The target is the CRISPR-associated endonuclease Cas1 from Arachnia propionica.

Target sequence: MAFTVRSKQPPRDVLNAALSFLYTILLGECVTALGATGLDPDMGVLHADHDTRPSLALDLMEEFRPLVVDHVVVTAARKHVLTASHGREVADKGGIFLTAAGRELMLDAYERRMLTCVAGALDDFRSTRRGHLYQQAQRLRAAIMDPEQKWTGLAWR

Starting minibinder: MSEEVEEFLRLFARALVRFGVDANGRPVEDDPDAREFASLILDAMRAVLRFVESRGPASGRRRFRELIDALRRLERFLLRVAREE

All structures and effects on binding described here are computed predictions, not measurements.

The first design carries E75L, in the binder's third helix, and is predicted to be harmless. Neither the glutamate nor the leucine keeps up a contact with Cas1, so the added hydrophobic surface probably has little to settle against. The starting sequence remains the working design, the best so far and the one each new variant is built on and compared with.

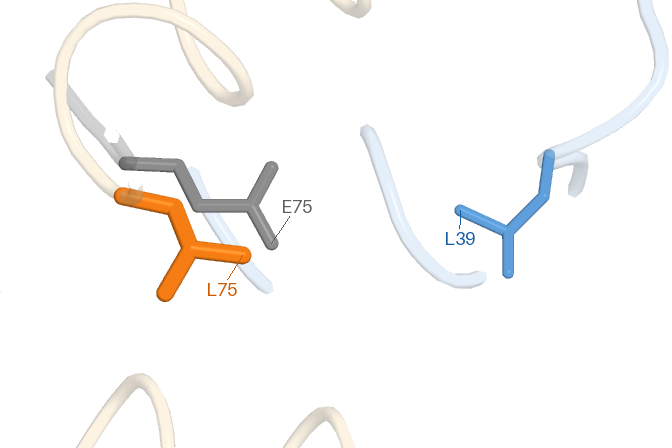
E75L near target L39, with the old side chain in gray, the new one in orange and the target in blue. Each close-up shows one of several predicted models, with close polar atoms joined by dashes; only those that persist from model to model count as bonds in the text.

S2M, in the loop at the binder's N-terminus, has a neutral predicted effect. Neither serine nor methionine engages the target steadily here. Elsewhere, binder F64 gains a contact with target M145 while binder M1 loses one with target Y134. The substitution is not kept.

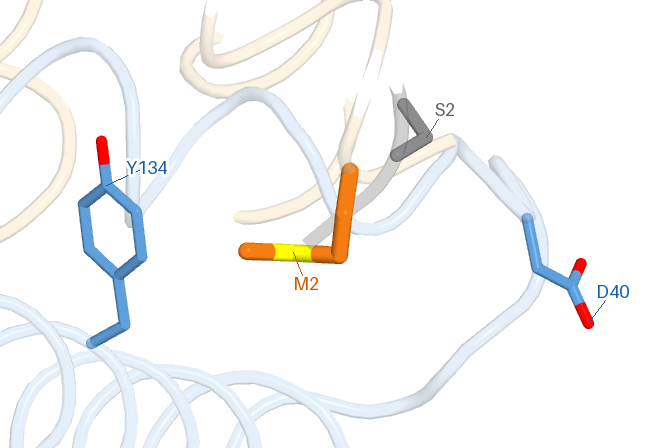
S2M, shown with target D40 and Y134.

V28A, in the loop after the binder's first helix, is predicted to be helpful. The valine rests against target F97. Alanine preserves that contact, and its backbone now forms a hydrogen bond with target R88. Its neighbors join in: binder R26 meets F97, and the backbone of binder P27 hydrogen-bonds to target K93. A smaller side chain without valine's branching may let the loop settle where its backbone can reach these partners. This becomes the working design.

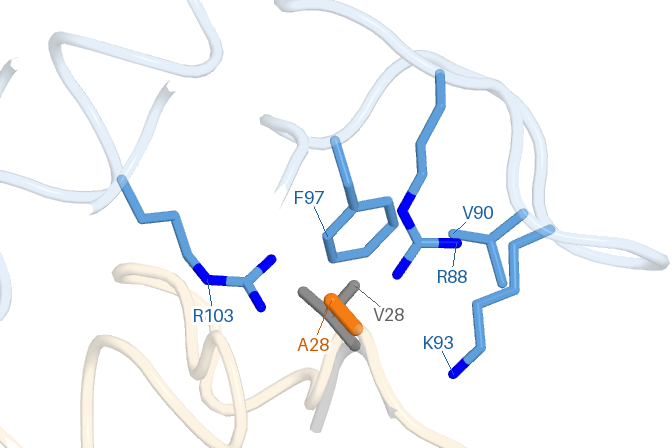
V28A among target R88, V90, K93, F97 and R103.

For D22L+L67Y, the predicted effect is strongly negative. In the working design, binder D22 sits in the same loop and makes a backbone hydrogen bond to target T24, while L67, in the third helix, leans on target L34. With both replaced, the binder cannot be placed on Cas1 with any confidence, so there are no new contacts to interpret. Tyrosine may be too large for its spot, or the loop may depend on aspartate, but the two effects cannot be separated. Both substitutions are dropped.

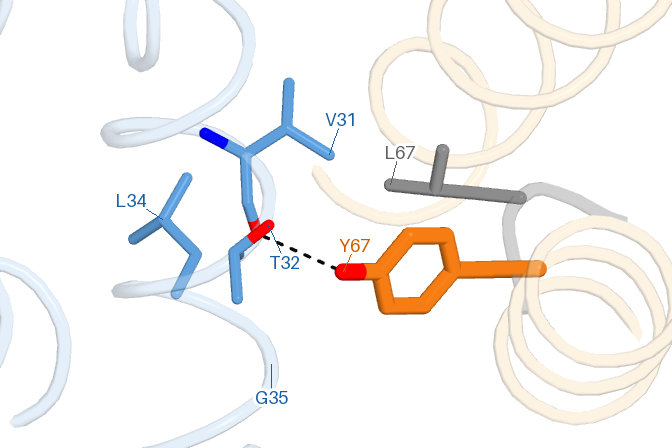
L67Y with target V31, T32, L34 and G35.

M1K+P57I changes the binder's first residue and a proline in its third helix, and is predicted to be harmful. Position 1 has no lasting contact in either model. P57 only grazes target D146 and Q149, and isoleucine finds no regular partner. Away from both sites, binder D22 and P27 lose their backbone hydrogen bonds to target T24 and K93, although D22 gains contact with target F97. That looser loop may account for the result, but how either substitution would cause it is unclear. Neither is kept.

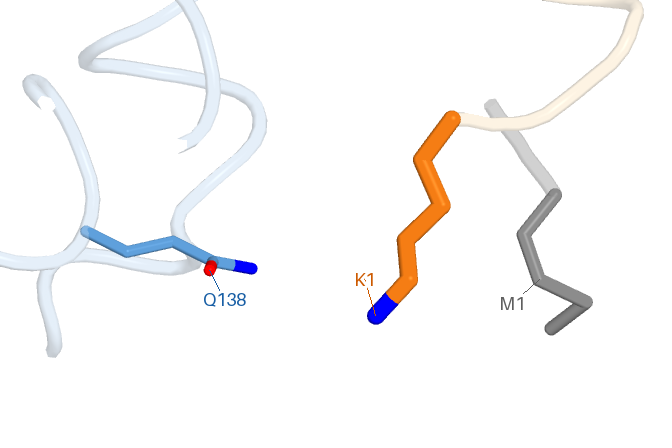
M1K near target Q138, with the old binder laid onto the new pose.

F64N, in the third helix, is predicted to be harmless. The phenylalanine ring lies across target L34, G35, G38 and R141. Asparagine instead hydrogen-bonds to R141 and touches target M145, while binder L67 takes over from I68 against G35. The polar contact may make up for the lost ring packing. With no net advantage, the working design keeps F64.

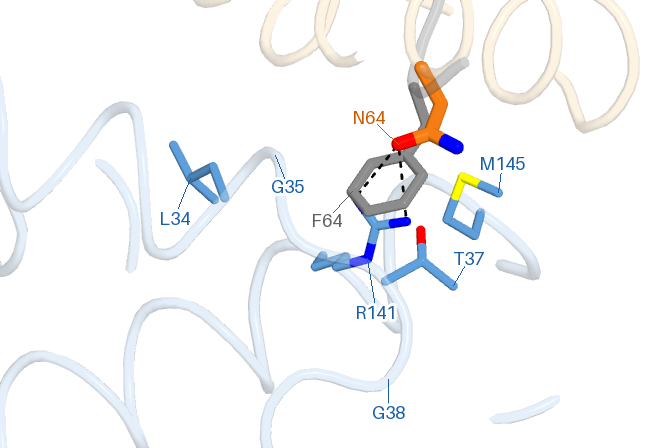
F64N facing target L34, G35, T37, G38, R141 and M145.

The predicted effect of V48A, in the second helix, is positive. Valine touches target V31 and L34, whereas alanine reaches only V31. Meanwhile, binder L71 gains a contact with target T32. One reading is that valine crowds this spot, and that trimming it lets the neighboring helix sit more comfortably. V48A joins V28A in the working design.

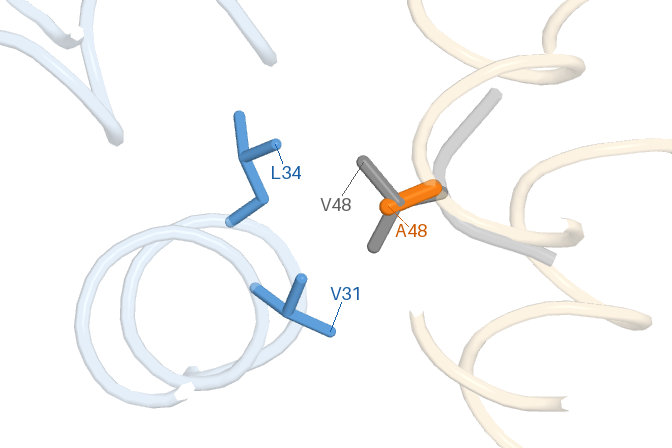
V48A beside target V31 and L34.

D22K reverses a charge in the binder's loop and is predicted to be harmful. Lysine lies against target F97, but the backbone hydrogen bond from position 22 to target T24 disappears, as does the one from binder A23 to target S20. Binder L71 also loses touch with target T32. A close approach of like charges, between binder R55 and target R53, is relieved, apparently without making up the difference. Aspartate may favor a loop shape that presents the backbone to Cas1, and it stays.

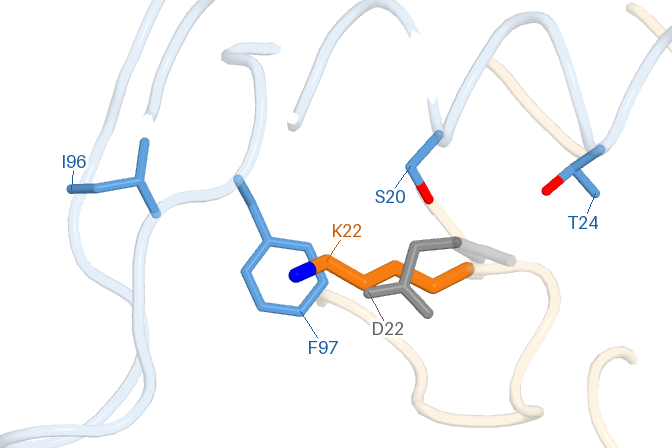
D22K with target S20, T24, I96 and F97.

With F64W, the predicted effect is neutral. In the current working design, the phenylalanine contacts target G35, R141 and M145. Tryptophan keeps the latter two, reaches target T37 and G38, and hydrogen-bonds to the backbone of target L34, something its ring NH makes possible. Binder R26 also gains a hydrogen bond to the backbone of target G94. These added contacts bring no clear predicted benefit, so F64 is retained.

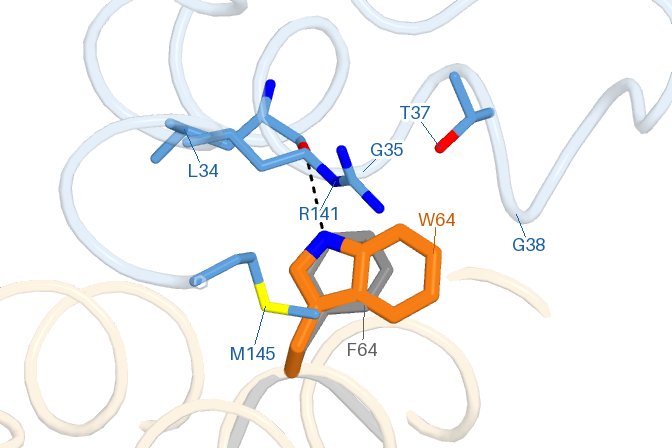
F64W against target L34, G35, T37, G38, R141 and M145.

M45F+I68V, which alters the second and third helices together, is predicted to be helpful. Methionine at position 45 touches only target L27, while phenylalanine spreads over L27, G28 and V31. Because glycine has no side chain, G28 leaves a shallow patch on the target helix that could suit a flat ring.

At binder position 68, the shorter valine keeps target G38 and gives up G35, which binder L67 now contacts. Binder L71 reaches target L39, and binder R72 hydrogen-bonds to that residue's backbone. Binder A23 loses its packing against target S20, and binder R55 no longer sits close to the like-charged target R53. The gain could come from the ring, from a better seated third helix, or from both. The pair enters the working design together.

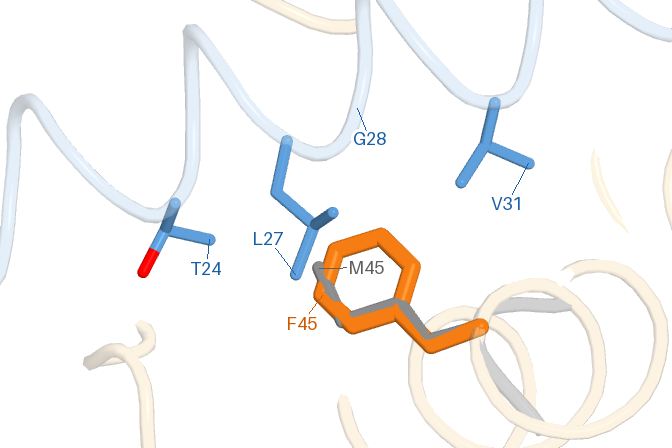
M45F over target T24, L27, G28 and V31.

The next design, F64M, is predicted to be harmless. Methionine holds on to target R141 and reaches W151, giving up the ring's contacts with G35, G38 and M145. Binder V68 loses target G38, and binder S2 and E4 draw away from target D40, which removes both a packing contact and a pairing of negative charges. Asparagine, tryptophan and methionine have each roughly matched phenylalanine, suggesting a tolerant position. The working design is unchanged.

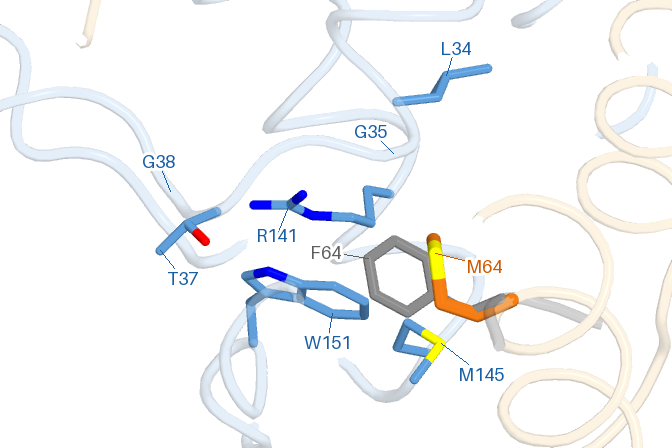
F64M with target L34, G35, T37, G38, R141, M145 and W151.

A28F puts a large ring into the binder's loop, with a neutral predicted effect. Phenylalanine still contacts target F97 and adds target R103, but the backbone hydrogen bond to target R88 is lost. Binder F45 also picks up target T24. Since alanine outranks valine yet only ties with phenylalanine, size alone cannot explain this position. The ring may repay the lost hydrogen bond through extra packing. A28 stays.

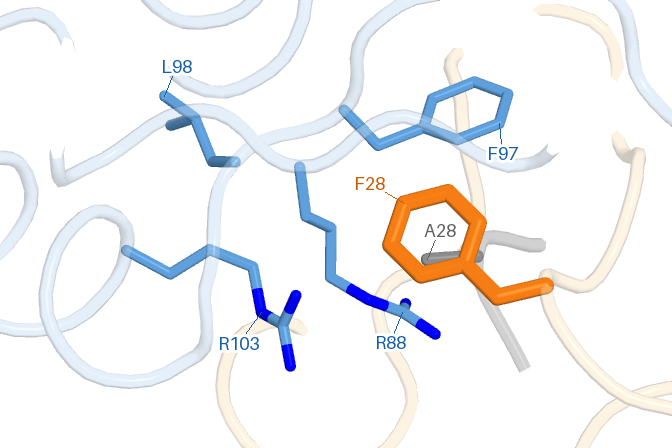
A28F alongside target R88, F97, L98 and R103.

In the third helix, R61V is predicted to be harmless. Arginine and valine both merely brush target M145, as expected of a position at the rim of the interface. Binder R72 loses its hold on target L39, while binder F45 and L71 gain contacts with target T24 and V31, respectively. The shifts seem to cancel, and the substitution is not carried forward.

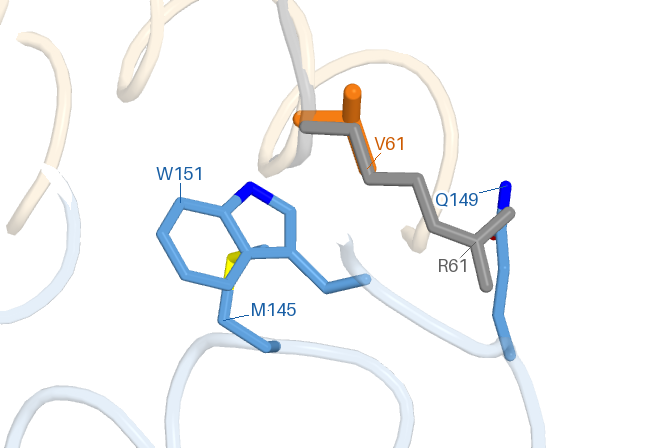
R61V near target M145, Q149 and W151.

F51W, in the second helix, is predicted to be very harmful. Phenylalanine nestles against target R141, I144 and M145. Tryptophan retains all of these and adds target L34, but binder L67 loses L34 and G35, and binder V5 loses target A36. The larger ring probably acts as a wedge, making its own contacts at the expense of the other helices. The working design keeps F51.

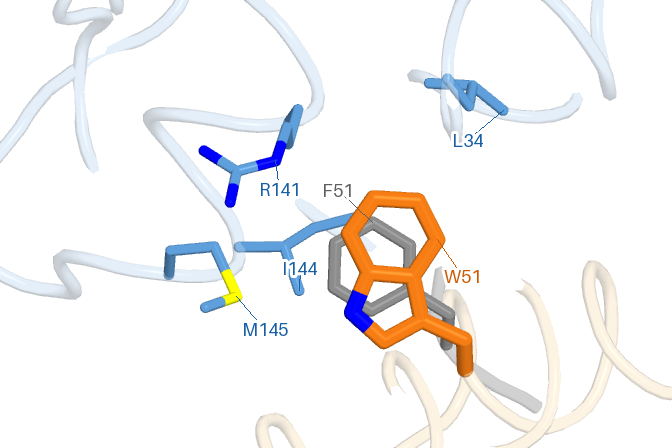
F51W among target L34, R141, I144 and M145.

For E29D, in the binder's loop, the predicted effect is neutral. Aspartate is one carbon shorter than glutamate but forms the same salt bridge with target R88. The flexible arginine can presumably absorb the difference in reach. E29 is retained.

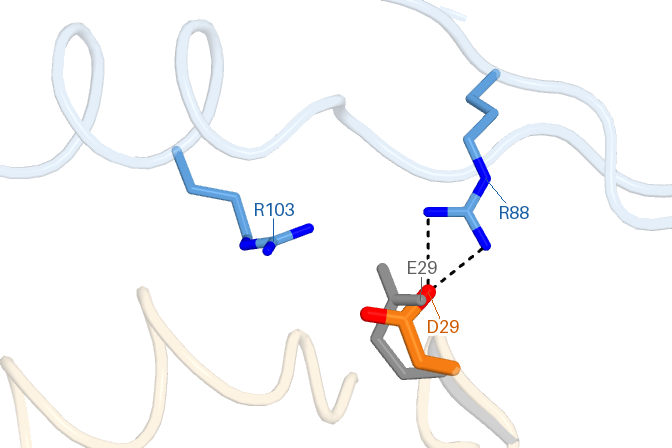
E29D with target R88 and R103.

V17N, in the first helix, has a strongly negative predicted effect. Valine fits against target R103, E104 and L107, and its backbone hydrogen-bonds to R103. Asparagine preserves that bond and the L107 contact but no longer packs against R103 or E104. Although those residues are charged at their tips, their carbon stems offer a nonpolar surface that likely suits valine better than a polar amide. A new contact between binder F45 and target T24 does not compensate, and V17 stays.

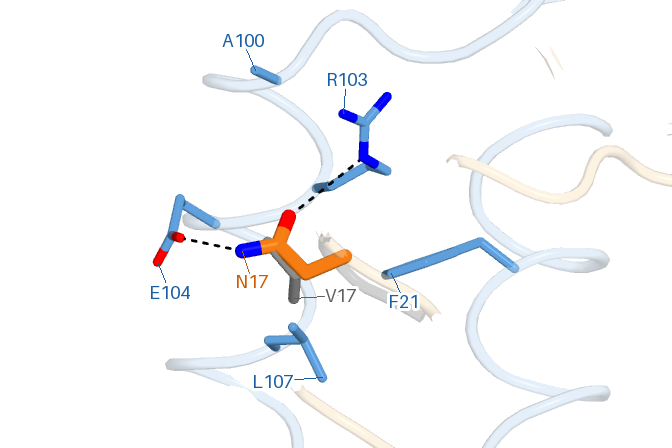
V17N surrounded by target F21, A100, R103, E104 and L107.

The best design overall is therefore V28A+M45F+V48A+I68V. It is predicted to be far better than the starting minibinder, and its interface is modelled with confidence.

Final sequence: MSEEVEEFLRLFARALVRFGVDANGRPAEDDPDAREFASLILDAFRAALRFVESRGPASGRRRFRELVDALRRLERFLLRVAREE

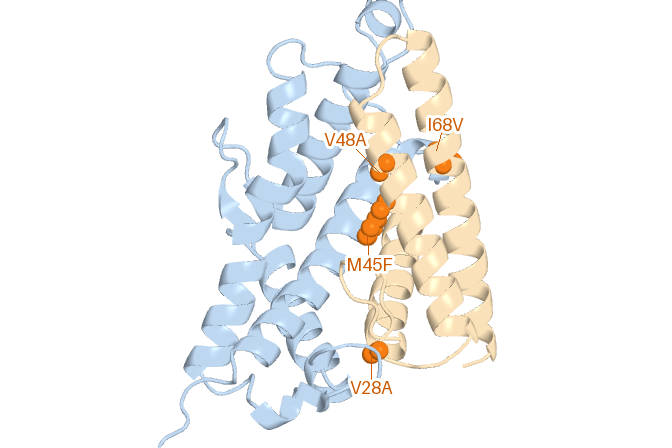
The final complex, with Cas1 in pale blue, the binder in pale orange and the side chains that differ from the start as orange spheres.

Against this face of Cas1, the predictions favor a closely fitted hydrophobic surface. In the model, binder F8, L9, F12 and L16 line the target helix from F21 to T32, though none of them is varied here. Binder position 17 does much better with nonpolar valine than with asparagine against target R103, E104 and L107. On the second helix, size appears to matter: a small alanine is favored at 48, against target V31, and phenylalanine is favored over tryptophan at 51, against target R141, I144 and M145. An aromatic ring at binder position 45, over target G28, is favored in combination with valine at 68.

In the binder's loop, the predictions favor residues that accompany backbone hydrogen bonds to target S20, T24 and R88. That means aspartate at 22 and alanine at 28, although phenylalanine at 28 does about as well with a different set of contacts. Either acidic residue at 29 can pair with target R88. Binder positions 2, 61, 64 and 75 tolerate the substitutions tried. The changes to avoid, by these predictions, are a polar amide at 17, lysine at 22, extra bulk at 51, a return to valine at 28 or 48, and the pairs D22L+L67Y and M1K+P57I.